Engineer: The target is the PH domain of human Sesquipedalian-1: PVDNAGFLYKKGGRHAAYHRRWFVLRGNMLFYFEDAASREPVGVIILEGCTVELVEAAEEFAFAVRFAGTRARTYVLAAESQDAMEGWVKALSRASF

The starting antibody Fv, with heavy (H:) and light (L:) chains each numbered sequentially, is: VH: QVQLQESGPGLVKPSETLSLTCTVSGFSDSAYRWHWVRQAPGKGLEWLGVIPDPSSAYYNTPFTSRLTISVDTSKNQFSLKLSSVTAADTAVYYCARRGLNNNDHWGQGTLVTVSS VL: EIVLTQSPDFQSVTPKEKVTITCRASQSIKITLHWYQQKPDQSPKLLIKHASTLLSGIPSRFSGSGSGTDFTLTINSLEAEDAATYYCQQFYSKPFTFGQGTKLEIK

A model of the two together, with the target as the first chain:
Amino acid sequence: PVDNAGFLYKKGGRHAAYHRRWFVLRGNMLFYFEDAASREPVGVIILEGCTVELVEAAEEFAFAVRFAGTRARTYVLAAESQDAMEGWVKALSRASF
Amino acid sequence: QVQLQESGPGLVKPSETLSLTCTVSGFSDSAYRWHWVRQAPGKGLEWLGVIPDPSSAYYNTPFTSRLTISVDTSKNQFSLKLSSVTAADTAVYYCARRGLNNNDHWGQGTLVTVSS
Amino acid sequence: EIVLTQSPDFQSVTPKEKVTITCRASQSIKITLHWYQQKPDQSPKLLIKHASTLLSGIPSRFSGSGSGTDFTLTINSLEAEDAATYYCQQFYSKPFTFGQGTKLEIK
């Protein structure tokens, strides 16, 4: 069973444009696909040990998934509405344990 | 700068389909949400729908059976079709684009009159 | 769907007075409320995003406040050019509804 699914915008890098991807959360694995009909994921993010936090300022409905230490990385994601963002933050926070 | 322009017939007969195009000019590399909003003469703004990409759209509830929004990314064009129109659909129609950084852009609007 | 109710519907005001317009949401929208100004024969113009953040280029006499269900737009010394209709819009949940509008006129 899928714990959450929906479209989020994801940056490819610090200065890259956002790409709209279909995200599927299953357990502690966050898969993303080019669209909802795609069979092969573009990538996967393993959520163990992450922190999920709101991103202030310039980007609407945005949040970050952060990893510290040797896996140091920050993923910035943006939802299509506030309630979608809140649902994702809640689901991802649960999955990070 | 990003500019939006609505185009289409100003007069549509009852029961026919209202068809509008919004053309965007100017460069932008942000992801976009394309909105249609209308305003009947002397009345308030009414949100019609949004299309985040060519494969999906979300329509305001009263319009789910009559409204189609589409996008042609190769032409930077965003389209609206509203079927089975009546006099109640007479309004100024606006296209709007809202980027992730609150880059709020509106067209000038176009009046569509539904009359015999 | 989330209904936004503005008050008042109409207000006739004298220049230099303070004007307060309210927007009440039918459920909590946190701070995801925006204020637009629309002058006659013009497109709406975004004034305030996220309840209280004034956009660049908007005069400082405009301010916004509120969270949850109750929101306020304030004009602290009305100028003649502020005669317009003001709308709130929520971006908490689709459909992204507008309030019914508040029309301000100059006496």
């Amino acid at each position: 069973p899928v714990d959450n699914a929906g479209f989020l915008y994801k940056k490819g890098g610090r200065h890259a444009a956002y790409h709209r991807r279909w995200f599927v959360l299953r357990g502690n694995m966050l898969f993303y696909f080019e669209d909802a009909a795609s069979r092969e994921p573009v990538g996967v993010i393993i959520l163990e040990g992450c922190t999920v936090e709101l991103v202030e300022a310039a980007e609407e409905f945005a949040f970050a998934v952060r990893f510290a230490g040797t896996r140091a990385r920050t993923y910035v994601l943006a939802a299509e509405s506030q309630d979608a963002m809140e649902g994702w933050v809640k689901a991802l926070s649960r999955a990070s344990f | 700068q990003v500019q939006l322009q609505e185009s289409g017939p100003g007069l549509v007969k009852p029961s026919e389909t209202l068809s509008l195009t919004c053309t965007v000019s100017g460069f932008s590399d942000s992801a976009y949400r394309w909105h249609w909003v209308r305003q009947a003469p002397g009345k308030g703004l009414e949100w019609l729908g949004v299309i985040p990409d060519p494969s999906s759209a979300y329509y305001n509830t009263p319009f789910t059976s009559r409204l189609t929004i589409s996008v042609d990314t190769s032409k930077n064009q965003f389209s609206l079709k509203l079927s089975s129109v009546t006099a109640a659909d007479t309004a100024v129609y606006y296209c709007a684009r809202r980027g992730l950084n609150n880059n709020d852009h509106w067209g000038q609007g176009t009046l569509v009159t539904v009359s015999s | 769907e989330i209904v936004l109710t503005q008050s008042p519907d109409f207000q006739s005001v004298t220049p230099k007075e303070k004007v307060t317009i309210t927007c009440r949401a039918s459920q909590s929208i946190k701070i995801t409320l925006h204020w637009y100004q629309q002058k006659p024969d013009q497109s709406p113009k975004l004034l305030i995003k996220h309840a209280s953040t004034l956009l660049s280029g908007i005069p400082s006499r405009f301010s916004g406040s509120g969270s949850g269900t109750d929101f306020t737009l304030t004009i602290n010394s009305l100028e003649a050019e502020d005669a317009a209709t003001y709308y709130c819009q929520q971006f908490y949940s689709k459909p992204f509804t507008f309030g019914q509008g508040t029309k301000l006129e100059i006496k």

Analyst: All structures and outcomes here are predicted rather than measured, and real binding may differ.

Engineer: What happens with H:L100M, H:N101I and L:Y92Q together?

Analyst: In CDR-H3, H:L100 grazes target A58, E59 and E60, while H:N101 has no stable contact. In CDR-L3, L:Y92 lies against target Q82, D83 and E86, with backbone hydrogen bonds to the first two and a hydrogen bond to E86. By the model, this mutant is less likely to bind than the start. It has no reliable placement on the target, and no single substitution can be blamed.

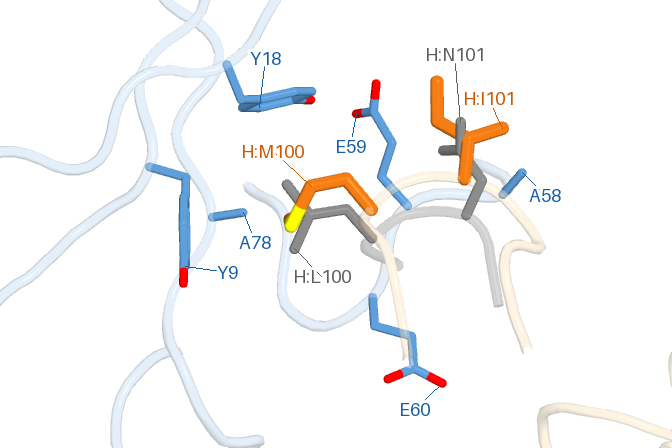
H:L100M and H:N101I, with old side chains gray and new ones orange, beside target Y9, Y18, A58, E59, E60 and A78 in blue. These views use one predicted model apiece and draw its polar contacts as dashes; only those that persist from model to model count as bonds in the text.

Engineer: And H:R33Y with H:N101Y?

Analyst: H:R33 in CDR-H1 lightly touches target Y9, E60, F61, A79 and E80, and H:N101 has no steady partner. Binding becomes less likely in the model, and the pose is uncertain. Removing a positive charge near the glutamates may matter, though the pair doesn't isolate that.

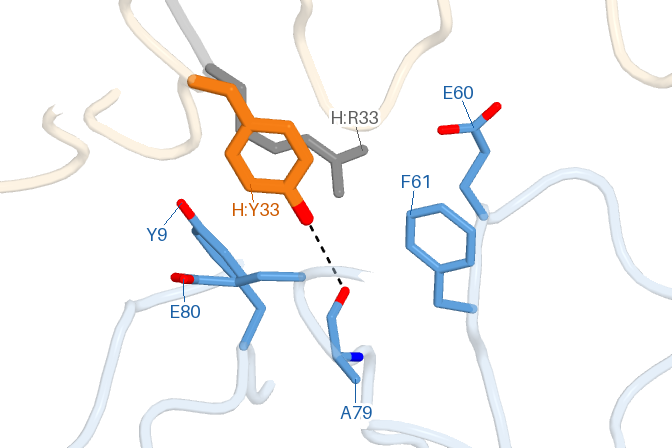
H:R33Y with target Y9, E60, F61, A79 and E80.

Engineer: What about L:K30N and L:T32L in CDR-L1?

Analyst: L:K30 forms a salt bridge with target E86, and L:T32 rests against target Q82. The model rates this mutant less likely to bind and cannot place it with confidence. Either the lost charge or the bulkier leucine could be responsible.

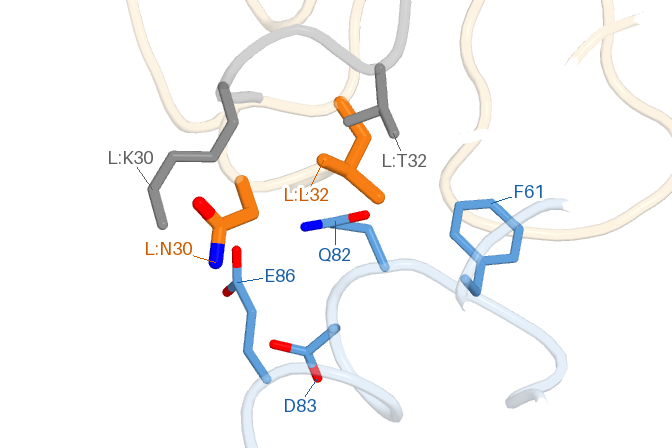
L:K30N and L:T32L with target F61, Q82, D83 and E86.

Engineer: How does H:D53Y fare?

Analyst: H:D53 in CDR-H2 sits against target R20 and forms a salt bridge with it. The mutant is predicted to be less likely to bind. No dependable pose emerges, but a neutral tyrosine cannot keep that charge pairing, which is a plausible cause.

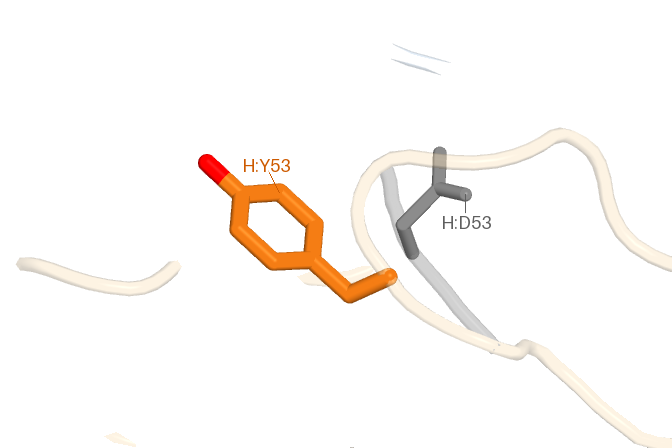
H:D53Y, with the old binder overlaid on the new pose and no target residue near enough to draw.

Engineer: What does H:Y32I do?

Analyst: H:Y32 in CDR-H1 only brushes target Y9. Isoleucine makes binding less likely by the model, and leaves the pose unresolved. So faint a contact doesn't explain the result, although the ring might help shape the loop.

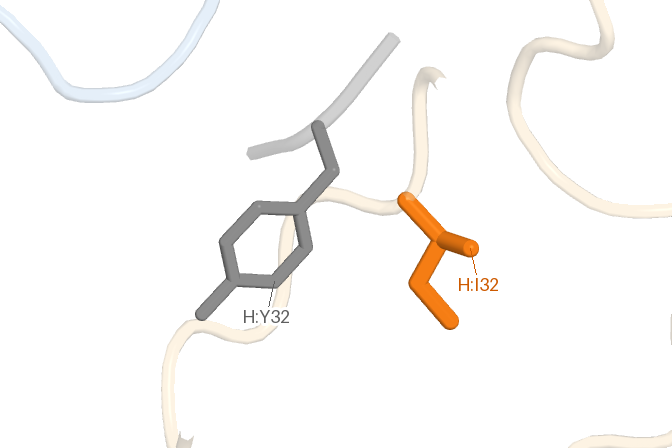
H:Y32I, with the old binder superimposed on the new pose and no target residue within drawing range.

Engineer: And L:I31K?

Analyst: L:I31 in CDR-L1 has no lasting contact with the target. The modelled chance of binding is about the same, so the start remains the current lead. Lysine finds no partner either, which probably explains the tolerance. Elsewhere, gains such as H:A31 meeting target Y18 come with losses such as the hydrogen bond from L:S93 to target D83.

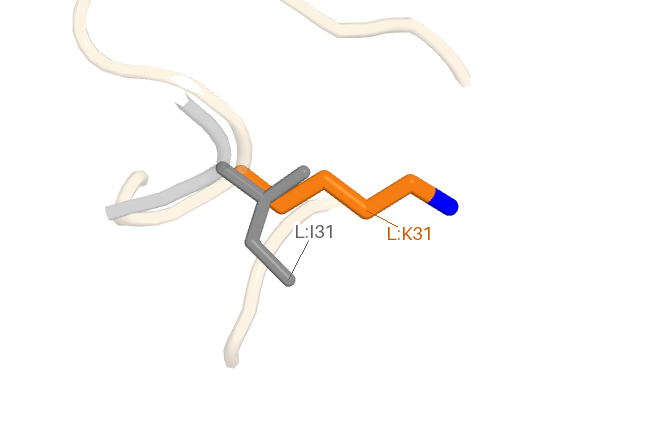
L:I31K, with no target residue close enough to show.

Engineer: What happens with L:Y92K?

Analyst: This is the tyrosine lying along target Q82, D83 and E86 and hydrogen-bonding to them. The model finds the mutant about as likely to bind, and it is not kept. Lysine retains the contact and backbone bond with D83 and adds a salt bridge there, but gives up Q82 and E86. H:D29 also gains contacts with target A17 and Y18, while L:S93 loses its bond to D83. The gains and losses may cancel.

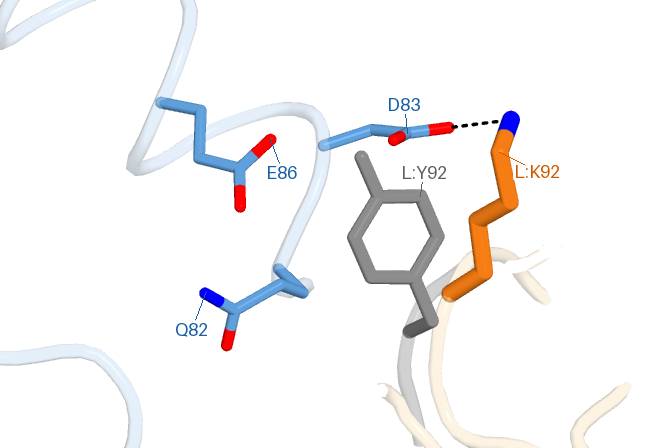
L:Y92K with target Q82, D83 and E86.

Engineer: How about H:P52Y with L:K30S?

Analyst: H:P52 in CDR-H2 rests against target R20 and E80, and L:K30 has the salt bridge to target E86. This mutant is far more likely to bind, by the model, and becomes the current lead. H:Y52 keeps proline's contacts and adds a hydrogen bond from its backbone to target Y9. H:N101 gains a backbone bond with target A58, while L:S30 only skims E86. Proline has no backbone NH and restricts the loop, so replacing it may permit the bond to Y9, but neither substitution can be credited alone.

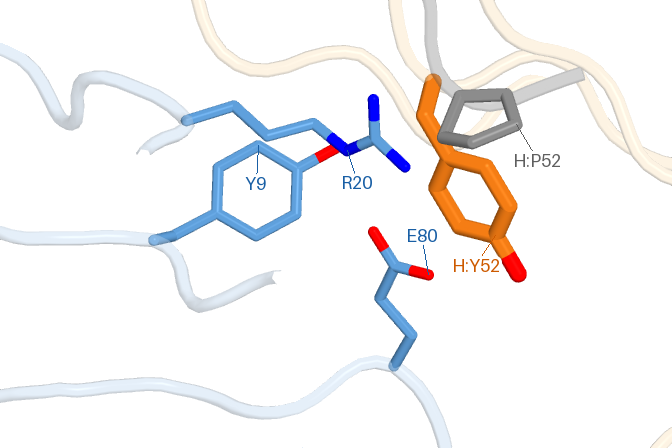
H:P52Y with target Y9, R20 and E80.

Engineer: On that lead, what does H:L100I do?

Analyst: H:L100 now grazes target A58 and E59. The prediction is that binding is probably less likely, so leucine stays. Isoleucine brushes only A58. Despite some new contacts elsewhere, the hydrogen bonds from H:N101 to A58 and from L:Y92 to target E86 disappear. A bulky branch next to the backbone may suit this loop poorly.

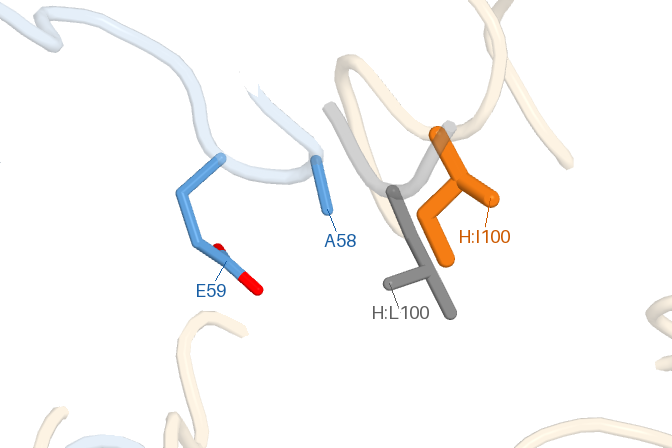
H:L100I with target A58 and E59.

Engineer: And H:L100S?

Analyst: It replaces the same light contact with target A58 and E59. The model sees essentially no change, and the current lead stands. Serine just reaches A58, and H:N102 gains a hydrogen bond to target E56. The H:N101 bond to A58 goes here too, so that loss alone seems not to explain the isoleucine result.

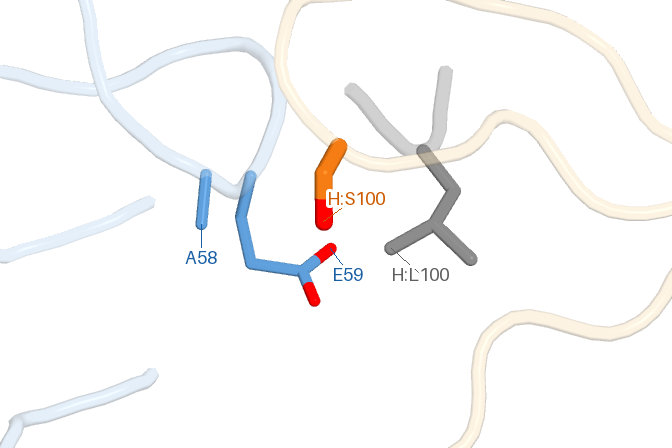
H:L100S with target A58 and E59.

Engineer: What comes of H:Y52R with H:N102R?

Analyst: H:Y52 contacts target R20 and E80 and bonds through its backbone to Y9. H:N102 in CDR-H3 skims target E56, A57 and A58. The pair lowers the modelled likelihood of binding and is dropped. H:R52 lies against Y9 and forms a salt bridge with target E59, while H:R102 bonds to the E56 backbone and contacts A58. However, H:D53 loses its salt bridge with R20. A positive charge near R20 may rearrange CDR-H2, though either arginine could contribute.

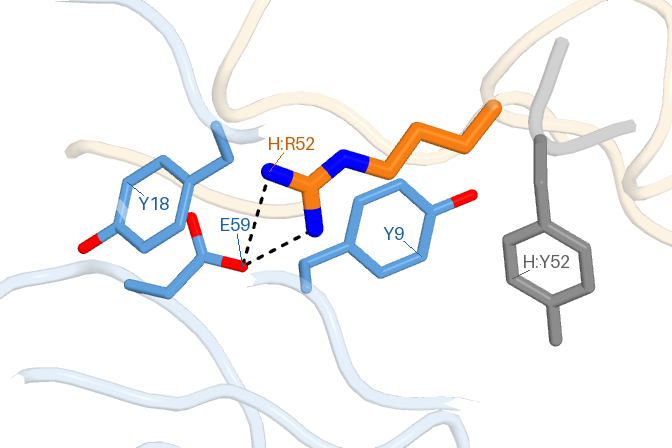
H:Y52R with target Y9, Y18 and E59, the old binder overlaid on the new pose.

Engineer: What about H:Y52N with H:L100Y?

Analyst: Beforehand, H:Y52 engages target Y9, R20 and E80, and H:L100 brushes target A58 and E59. Predicted binding is about as likely as before, so the current lead is retained. Both new residues reproduce the old contacts, including the backbone bond to Y9. That suggests H:52 doesn't need an aromatic ring, and that its backbone may matter more.

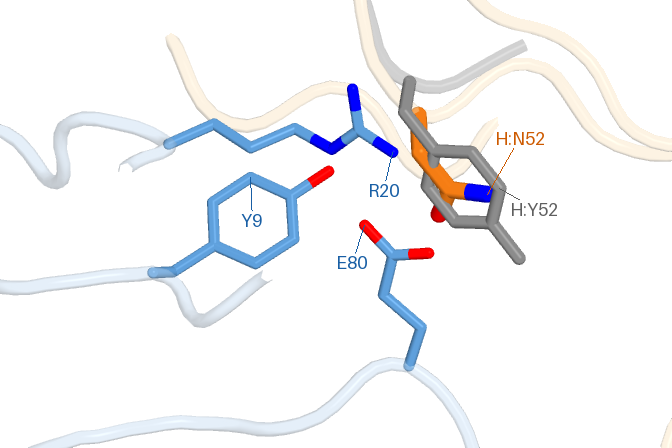
H:Y52N with target Y9, R20 and E80.

Engineer: How does L:F91L fare?

Analyst: L:F91 in CDR-L3 sits against target F61 and shares a backbone hydrogen bond with target Q82. With leucine, the design is more likely to bind by the model, and it becomes the current lead. The same interactions persist, so the contacts don't explain the gain. A smaller hydrophobic side chain may simply fit more easily beside F61.

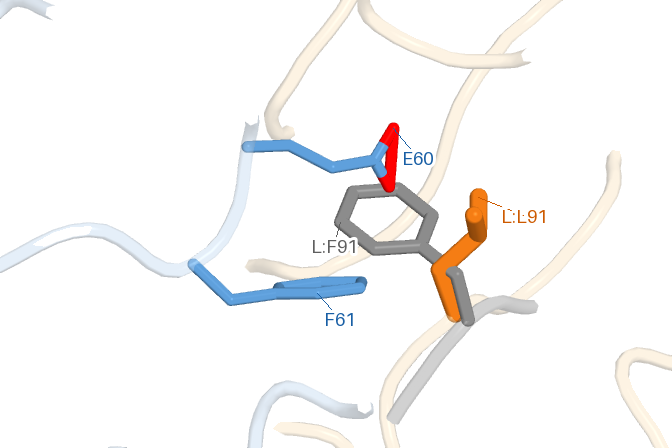
L:F91L with target E60 and F61.

Engineer: What happens with H:D29E, H:L100S and H:N102F?

Analyst: H:D29 in CDR-H1 is close to target E59, which is also negative. H:L100 grazes target A58 and E59, and H:N102 grazes E56 through A58. The model suggests this mutant is probably less likely to bind, and it is not carried forward. H:E29 skims A58, H:S100 bonds to the A57 backbone and contacts target E60, and H:F102 has no stable partner. CDR-H1 loses contacts with target Y9 and Y18, which may outweigh the gains, but the cause is unclear.

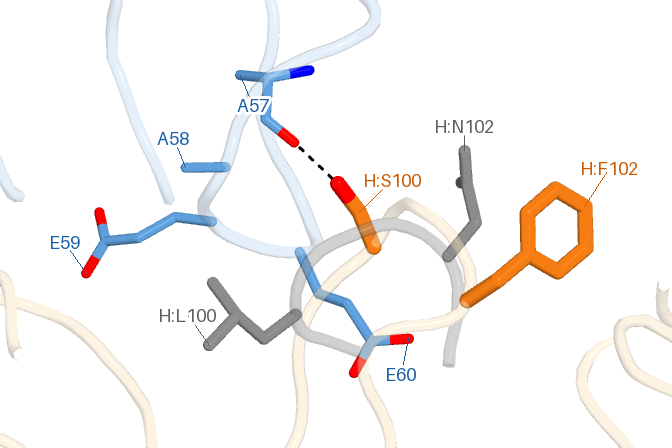
H:L100S and H:N102F with target A57, A58, E59 and E60, the old binder superimposed on the new pose.

Engineer: And H:A31V, H:N102F and H:D104F?

Analyst: H:A31 in CDR-H1 rests on target Y9, H:N102 lightly touches target E56 through A58, and H:D104 in CDR-H3 has no consistent contact. Binding is more likely by the model, making this the current lead. H:V31 just reaches target E59, H:F102 lies against target E60, and H:F104 still has no partner. H:L100 settles against A58 and E59, and H:R33 hydrogen-bonds to Y9, although other CDR-H1 bonds to Y9 and Y18 are lost. H:D29 is no longer close to E59. Less negative charge facing this acidic loop and a closer fit may both help, but the substitutions' effects can't be separated.

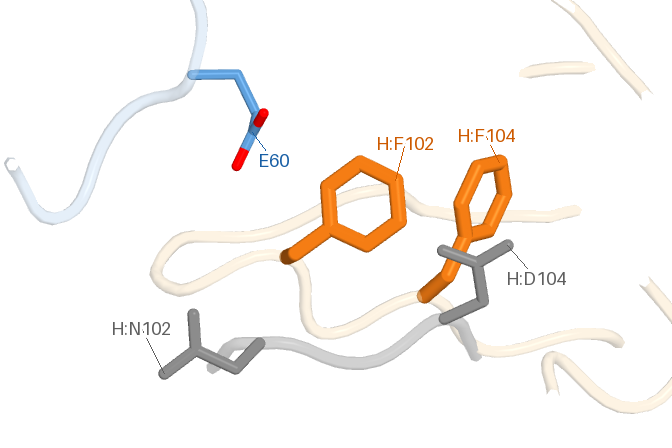
H:N102F and H:D104F with target E60, the old binder overlaid on the new pose.

Engineer: Which design is best overall?

Analyst: That one, carrying H:A31V, H:P52Y, H:N102F, H:D104F, L:K30S and L:F91L. By the model it is far more likely to bind than the start, with moderate confidence in its interface.

Its sequence is: VH: QVQLQESGPGLVKPSETLSLTCTVSGFSDSVYRWHWVRQAPGKGLEWLGVIYDPSSAYYNTPFTSRLTISVDTSKNQFSLKLSSVTAADTAVYYCARRGLNFNFHWGQGTLVTVSS VL: EIVLTQSPDFQSVTPKEKVTITCRASQSISITLHWYQQKPDQSPKLLIKHASTLLSGIPSRFSGSGSGTDFTLTINSLEAEDAATYYCQQLYSKPFTFGQGTKLEIK

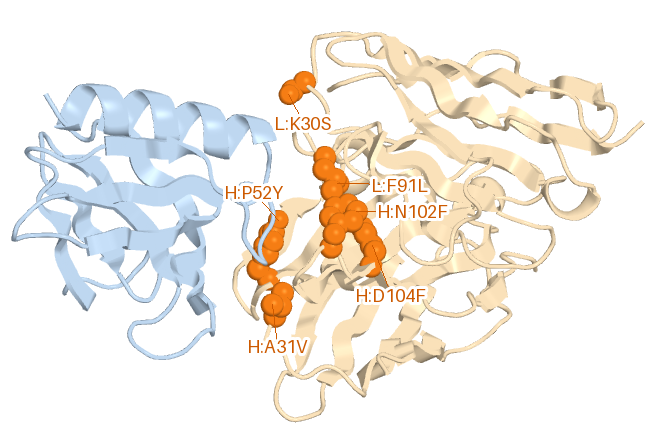
The whole final complex, with the target pale blue, the binder pale orange and side chains that differ from the start as orange spheres.

Engineer: So what does this target want from a binder?

Analyst: The predictions favor complementary charges: acidic H:D53 at target R20, supported by a hydrogen bond from H:S56, and basic H:R33 and L:K94 at target E59 and E80. The salt bridge from L:K30 appears dispensable.

They also favor CDR-L3 pairing its backbone with the target helix at Q82 and D83. Leucine is preferred to phenylalanine at L:91, against target F61, while L:92 accepts tyrosine or lysine. At H:52, a neutral residue with a backbone NH, such as tyrosine or asparagine, seems to suit target R20 and E80. Along the target's A58 to E60 loop, the best design uses hydrophobic H:L100 and H:F102, although H:100 tolerates serine and H:F102 also appears in a mutant that probably does worse.

The predictions argue against tyrosine at H:53, isoleucine at H:32 and probably isoleucine at H:100. On the weaker evidence of combined substitutions, they also discourage arginine at H:52, leucine at L:32 and giving up H:R33.